Target, an RNA-binding S4 domain-containing protein from Paracoccus: MARGPAKGEGRGGDGPVRPDAQTIRLDRWLCHARLFKTRTLAADRIASGGVRVNGVPCRKPAHALRVGDVVTAAVPGGVRSLRMLSPGERRGSPAEARLLFDDLDPAGPSSAPQG
Starting binder, a nanobody: QVQLQESGGGLVQAGGSLRLSCAVSGSTGNIKRMDWYRQAPGKQRELVASLYFFGATSYADSVKGRFTITRDNAKNTVYLQMNSLKPEDTAVYYCHALEFPRYPTAGPDEYWGQGTQVTVSS

No binding was measured for this account; structures and outcomes alike are computed. Residues are numbered sequentially along each chain shown, not by an antibody scheme.

The site on the target was a mostly nonpolar patch with charged edges. Val70, Thr72, Ala74, Val79 and Ser81 lay on its strands, beside a turn formed by Gly49 and Gly50. Arg45 and Ser48 came from a helix, Arg52 from a strand, and Asn54, Gly55, Pro57 and Asp105 from loops.

The starting nanobody met this patch with all three of its variable loops. In CDR1, the backbone of Gly29 and the side chain of Asn30 hydrogen-bonded to Arg52, while Lys32 lay against Thr72 and Val79, hydrogen-bonded to Ser81 and formed a salt bridge with Asp105. In CDR2, Tyr52 rested on Val79, Phe53 covered Gly50, Thr72 and Val79, and Phe54 sat among Arg45, Ser48, Gly49, Gly50 and Ala74. In CDR3, Phe100 lay on Arg52 and Thr72, and Pro101 touched Val70 and Ser81 while sharing a backbone hydrogen bond with Gly55. Arg102 and Tyr103 both contacted Asn54, and Tyr103 also reached Gly68.

## Round 1: Phe54, Pro101, Tyr103

This round put tyrosine in place of Phe54, leucine in place of Pro101 and phenylalanine in place of Tyr103. The first two replaced residues at the Gly49–Gly50 turn and beside Val70; the third replaced the ring over Asn54 and Gly68.

Predicted affinity was far lower than the starting design's, so that design remained the running best. Tyr54 kept all of Phe54's contacts and added a hydrogen bond to Ser48. Leu101 still touched Val70, and now Leu104, but lost Ser81 and the backbone bond to Gly55, and Phe103 had no lasting contact. The loss of that backbone bond may have outweighed the new one to Ser48, though the three mutations were not separated.

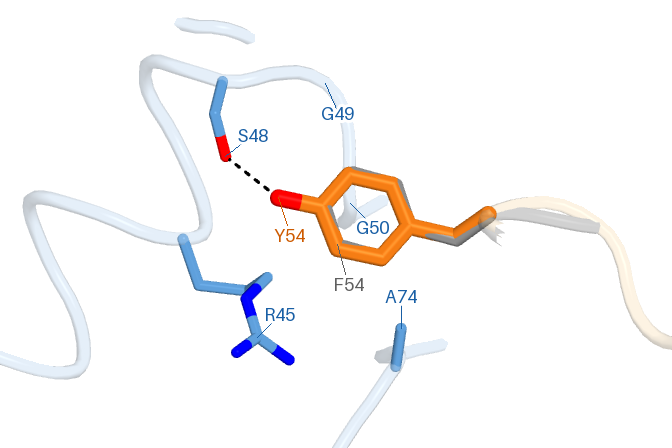
Tyrosine in place of Phe54, with the old side chain gray, the new one orange and target residues Arg45, Ser48, Gly49, Gly50 and Ala74 blue. Here and below, any dashes link polar atoms that lie close in one sampled model; the description keeps to bonds found in a majority of the models.

## Round 2: Phe53, Phe100, Pro101

Here leucine took the place of Phe53, glycine that of Phe100 and alanine that of Pro101. The two aromatic rings both touched the target's Thr72, with Phe53 also on Gly50 and Val79 and Phe100 on Arg52.

The predicted affinity fell a long way, and the running best did not change. The model could not place this variant reliably, so its new contacts cannot be read. All three replacements were smaller, and lost nonpolar surface is a plausible cause.

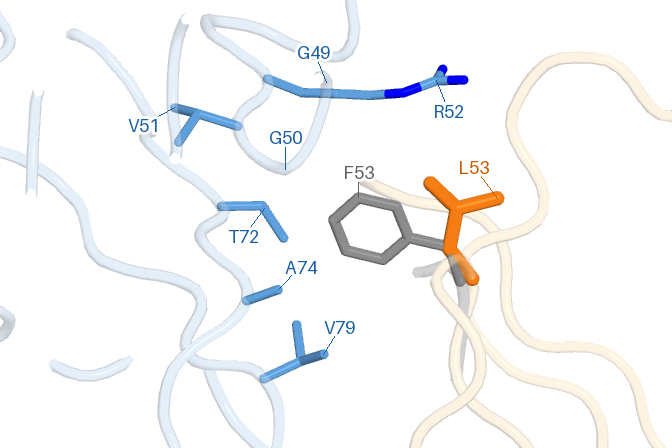
Leucine in place of Phe53, laid onto the earlier design's pose near target residues Gly50, Thr72 and Val79.

## Round 3: Phe53, Tyr103

Alanine replaced Phe53, and arginine replaced Tyr103. The first mutation removed the ring over Gly50, Thr72 and Val79; the second put a long, charged side chain where tyrosine had touched Asn54 and Gly68.

Again predicted affinity was much lower, and the starting design stayed the running best. No dependable pose emerged. Alanine is too small to cover what phenylalanine covered, which probably contributed, but the share due to Arg103 is unknown.

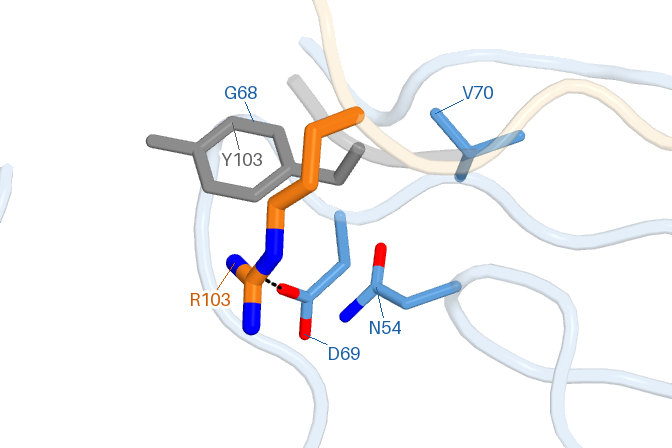
Arginine in place of Tyr103, near target residues Asn54, Gly68, Asp69 and Val70.

## Round 4: Asn30, Arg102

Aspartate took the place of Asn30, whose side chain hydrogen-bonded to the target's Arg52, and tyrosine took the place of Arg102, which lay against Asn54.

Predicted affinity was lower, a plain loss though not among the large ones, and the running best was kept. Asp30 did form a salt bridge with Arg52, as opposite charges would suggest, while Tyr102 made only slight contact with Asn54 and Gly55. The contacts do not settle why the pair lost ground; a new salt bridge was evidently not enough to lift the prediction.

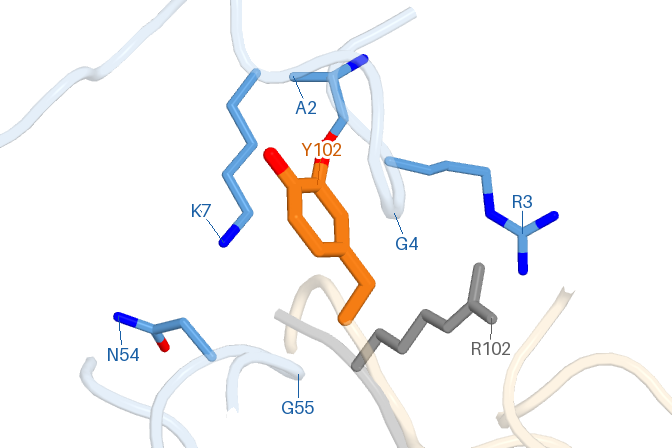
Tyrosine in place of Arg102, near target residues Asn54 and Gly55.

## Round 5: Phe53, Pro101, Glu110

Three mutations came together: alanine in place of Phe53, glycine in place of Pro101 and aspartate in place of Glu110. Phe53 and Pro101 had the contacts already described, whereas Glu110, in CDR3, had no lasting contact with the target.

The result was a far lower predicted affinity, and the mutations were not carried forward. The pose was too uncertain to interpret. Both contacting residues lost nonpolar bulk, and glycine also brings more backbone freedom than proline, so a poorly held loop is one possible reading.

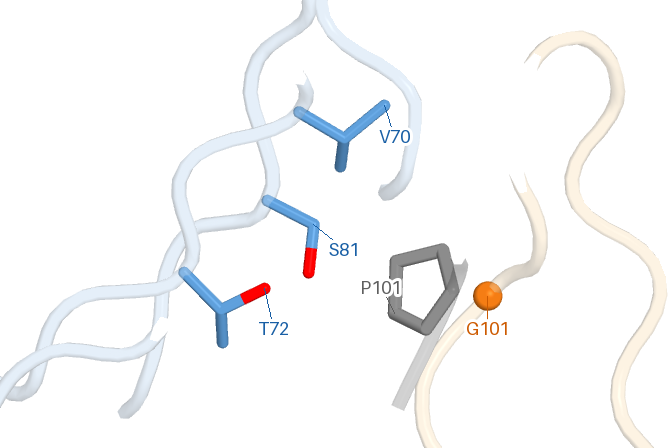
Glycine in place of Pro101, near target residues Val70, Thr72 and Ser81.

## Round 6: Phe100, Glu110

Valine replaced Phe100, the ring lying on Arg52 and Thr72, and aspartate again replaced Glu110, away from the contacts.

Predicted affinity dropped sharply, leaving the running best in place. No new contact could be trusted. Since Glu110 had not touched the target, the smaller, non-aromatic side chain at position 100 is the likelier cause, but neither mutation was tried alone.

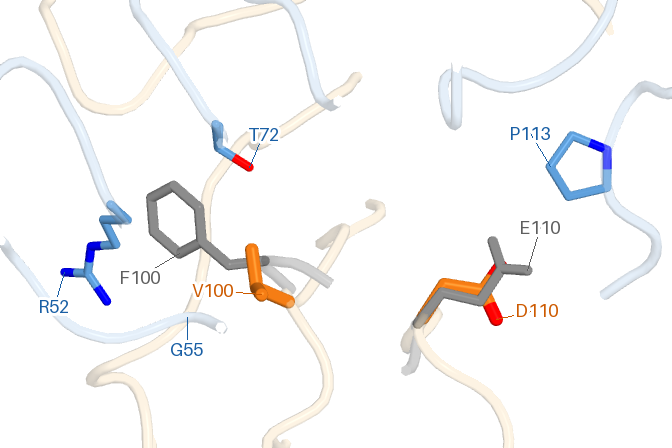
Valine in place of Phe100 and aspartate in place of Glu110, laid onto the earlier design's pose near target residues Arg52, Gly55, Thr72 and Pro113.

## Round 7: Arg33, Phe54

Lysine took the place of Arg33, a CDR1 residue that only grazed the target's Pro106. Leucine took the place of Phe54, which filled the space around the Gly49–Gly50 turn.

This pair also had a much lower predicted affinity, and the starting design stood. Lys33 made no lasting contact. Leu54 kept only weak touches on Gly49, Gly50 and Ala74, losing Arg45 and Ser48; nearby, Phe53 let go of Thr72, while Pro101 gained Leu104. Leucine, smaller than phenylalanine and without its flat ring, probably filled this space less well.

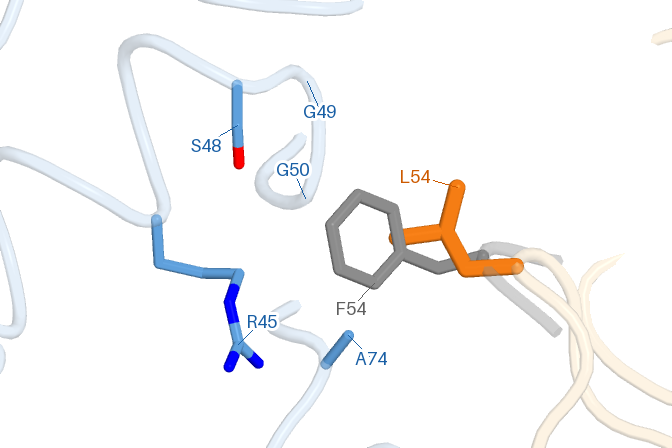
Leucine in place of Phe54, near target residues Arg45, Ser48, Gly49, Gly50 and Ala74.

## Round 8: Lys32, Tyr52, Tyr103

Proline replaced Lys32, threonine replaced Tyr52 and arginine replaced Tyr103. Lys32 had the richest set of polar contacts, with Ser81 and Asp105; Tyr52 lay on Val79, and Tyr103 on Asn54 and Gly68.

Predicted affinity was far below that of the running best, which was retained. The variant had no credible pose. Proline cannot supply the positive charge that Asp105 had been paired with, a likely part of the loss.

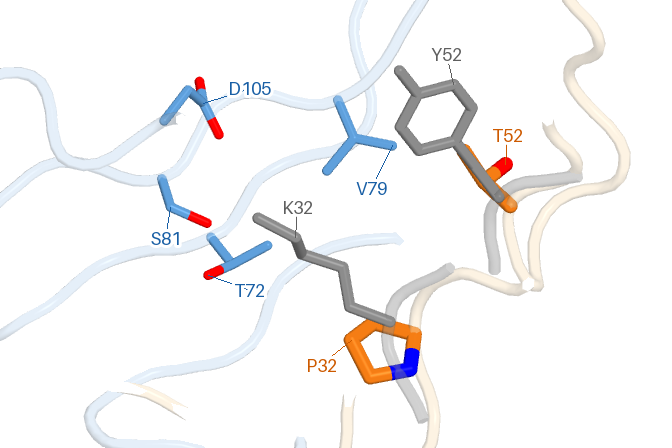
Proline in place of Lys32 and threonine in place of Tyr52, laid onto the earlier design's pose near target residues Thr72, Val79, Ser81 and Asp105.

## Round 9: Gly29, Tyr103, Glu110

Phenylalanine took the place of Gly29, which had no side chain to offer but hydrogen-bonded to Arg52 through its backbone. Serine took the place of Tyr103, the ring on Asn54 and Gly68, and leucine that of the non-contacting Glu110.

Predicted affinity was higher, and all three mutations entered the new running best. Phe29 kept the backbone bond and added contact with Pro57. Ser103 only brushed Val70, Leu110 touched nothing lasting, and Asn30 lost its hydrogen bond to Arg52. In this new design, Arg33 formed a salt bridge with Asp105, and Pro101 also reached Leu104. The nonpolar contact between Phe29 and Pro57 may have helped, but the gain belongs to the set.

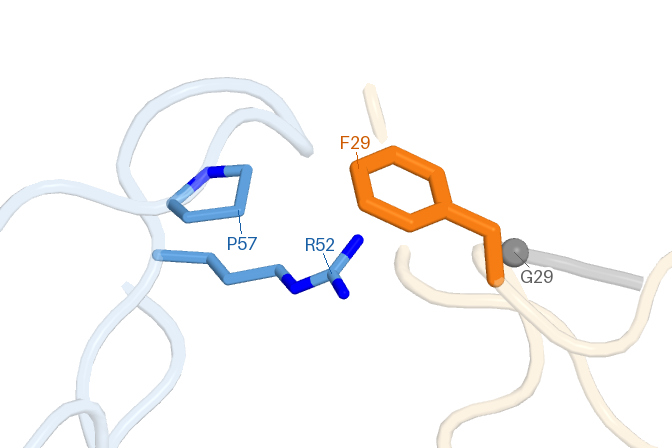
Phenylalanine in place of Gly29, near target residues Arg52 and Pro57.

## Round 10: Phe54, Phe100, Pro101

Leucine replaced Phe54, valine replaced Phe100 and glycine replaced Pro101. Together these residues spanned the patch from the Gly49–Gly50 turn to Arg52 and Val70.

The prediction was a much weaker binder, and the design from round 9 remained the running best. Its pose could not be relied on. All three mutations removed nonpolar bulk from the contact surface, the probable common thread.

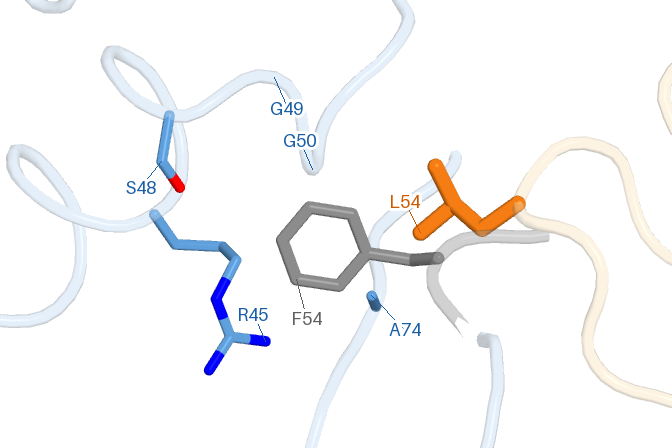
Leucine in place of Phe54 in the later design, near target residues Arg45, Ser48, Gly49, Gly50 and Ala74.

## Round 11: Arg33, Ser50

Serine took the place of Arg33, now paired with the target's Asp105, and phenylalanine took the place of Ser50, a CDR2 residue with no lasting contact.

Predicted affinity was far lower, and the running best was unchanged. Nothing certain can be said of the new contacts. Serine carries no charge to pair with Asp105, which may have mattered, though the bulk of Phe50 is an equally open explanation.

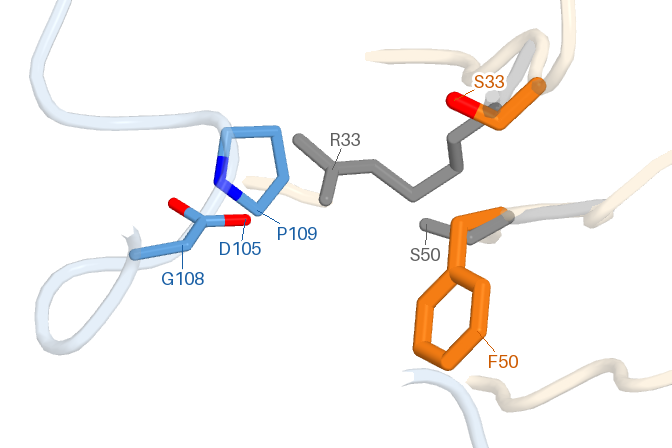
Phenylalanine in place of Ser50 and serine in place of Arg33, laid onto the earlier design's pose near target residues Asp105, Gly108 and Pro109.

## Round 12: Phe29, Pro101

Tyrosine replaced Phe29, which touched Pro57, and serine replaced Pro101, which lay on Val70, Ser81 and Leu104.

A large drop in predicted affinity followed, and neither mutation was kept. Tyr29 reproduced Phe29's contacts, including the backbone bond to Arg52. Ser101 held the backbone bond to Gly55 but lost the rest, the whole pose shifted, and Tyr52 gained Gly78. Serine, small and polar, was probably a poor substitute for proline's nonpolar surface.

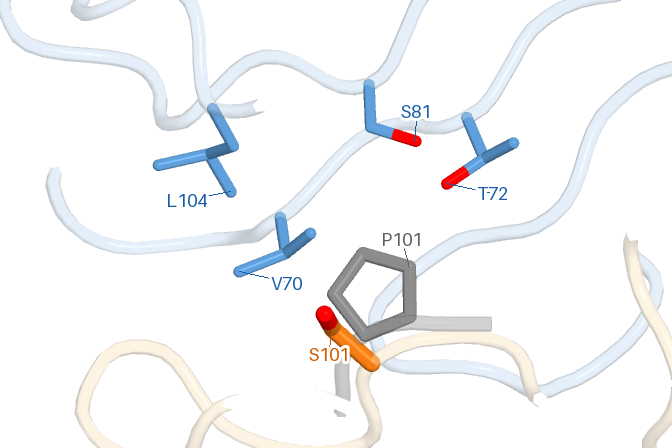
Serine in place of Pro101, near target residues Val70, Thr72, Ser81 and Leu104.

## Round 13: Arg33, Tyr52

Histidine took the place of Arg33, the partner of Asp105, and asparagine that of Tyr52, the ring on Val79.

Predicted affinity was again much reduced, and the running best held. The computed pose was not dependable. Asparagine offers Val79 a smaller and more polar surface than tyrosine, a plausible but unisolated reason.

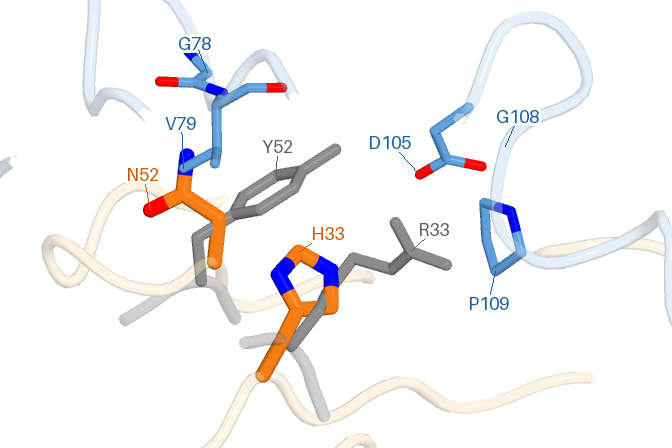
Histidine in place of Arg33 and asparagine in place of Tyr52, laid onto the earlier design's pose near target residues Gly78, Val79 and Asp105.

## Round 14: Phe29, Phe53, Ser103

Isoleucine replaced Phe29, alanine replaced Phe53 and arginine replaced Ser103, which had only brushed Val70.

These mutations gave a far lower predicted affinity and were dropped. Ile29 kept the backbone bond to Arg52 but lost Pro57, Ala53 retained a faint touch on Val79, and Arg103 did no more than Ser103 had. The pose shifted: Asn30 regained its bond to Arg52, Tyr52 reached Gly78, and Phe54 gained Val79 but left Arg45 and Gly49, while Lys32 left Thr72. The space vacated at position 53 may have unsettled its neighbors.

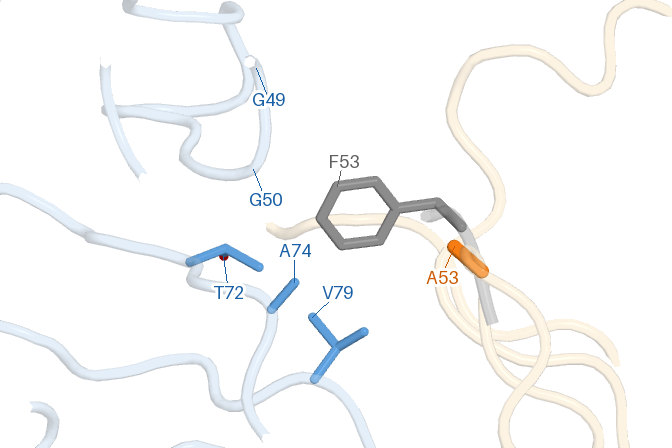
Alanine in place of Phe53, near target residues Gly49, Gly50, Thr72, Ala74 and Val79.

## Round 15: Phe29, Tyr52, Phe53

Leucine took the place of Phe29, phenylalanine that of Tyr52 and methionine that of Phe53. The old residues touched Pro57, Val79, and the Gly50, Thr72 and Val79 surface, respectively.

Predicted affinity was much lower, so the round 9 design continued as the running best. The pose was too doubtful to show what replaced those contacts. Methionine is nonpolar but not aromatic, and may have covered the patch less well than Phe53; the trial cannot say which mutation did the harm.

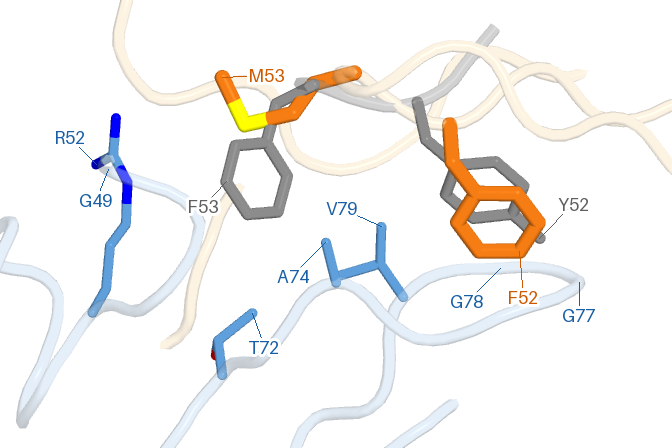
Methionine in place of Phe53 and phenylalanine in place of Tyr52, near target residues Thr72, Gly78 and Val79.

## Round 16: Tyr52, Leu110

Phenylalanine again replaced Tyr52, this time with Phe29 and Phe53 left intact, and serine replaced Leu110, which had no lasting contact.

The predicted affinity was higher, and both mutations were carried forward. Phe52 stayed on Val79 and also touched Gly78; Ser110 remained clear of the target. Tyr52 had shown no hydrogen bond to the target, so the less polar ring probably suited this surface at little cost.

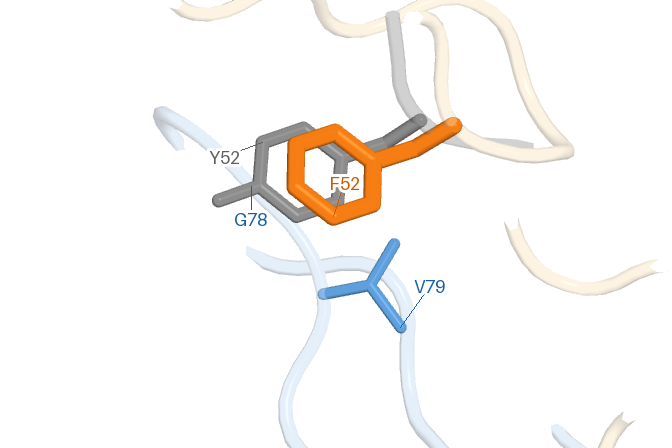
Phenylalanine in place of Tyr52, near target residues Gly78 and Val79.

## The final design

The round 16 design was the overall best, with higher predicted affinity than the start and a confidently modelled interface. It differed by Phe29, Phe52, Ser103 and Ser110.

Final binder: QVQLQESGGGLVQAGGSLRLSCAVSGSTFNIKRMDWYRQAPGKQRELVASLFFFGATSYADSVKGRFTITRDNAKNTVYLQMNSLKPEDTAVYYCHALEFPRSPTAGPDSYWGQGTQVTVSS

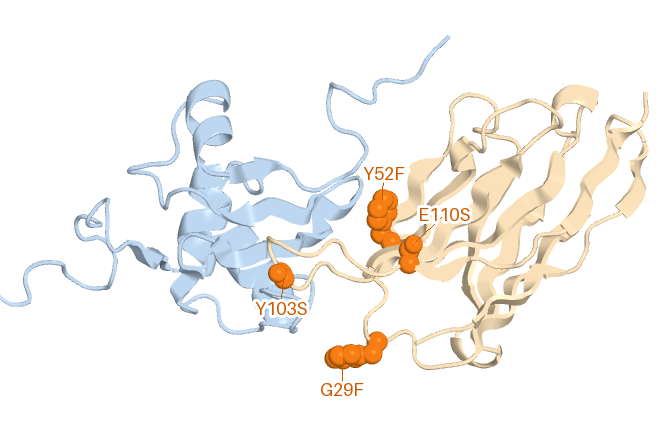
The whole final complex, with the target pale blue, the binder pale orange and the side chains that differ from the start shown as orange spheres.

## What this target wants from a binder

The predictions favor a broad nonpolar, largely aromatic surface. Phe53 over Gly50, Thr72 and Val79, Phe54 around the Gly49–Gly50 turn, and Phe100 on Arg52 and Thr72 are best kept: every replacement tried at these positions came with a large loss, though always in company. Position 52 favors phenylalanine on Gly78 and Val79; threonine and asparagine appeared only in much weaker predictions.

Pro101 is also worth keeping, for its contact with Val70 and Ser81 and its backbone bond to Gly55. Leucine, alanine, glycine and serine all accompanied large losses there, even when serine preserved the backbone bond. At position 29, phenylalanine came with a gain and touched Pro57; tyrosine, isoleucine and leucine fared badly only alongside other risky changes.

At the charged edge, the predictions favor Lys32 facing Asp105 and Ser81, and advise caution in replacing Arg33. An acid at position 30 can pair with Arg52, yet it came with a loss. Position 103 tolerates a small serine, whereas arginine there always accompanied large losses. Position 110, away from the contacts, accepted leucine and then serine. What to avoid, above all, is trimming the aromatic residues or Pro101.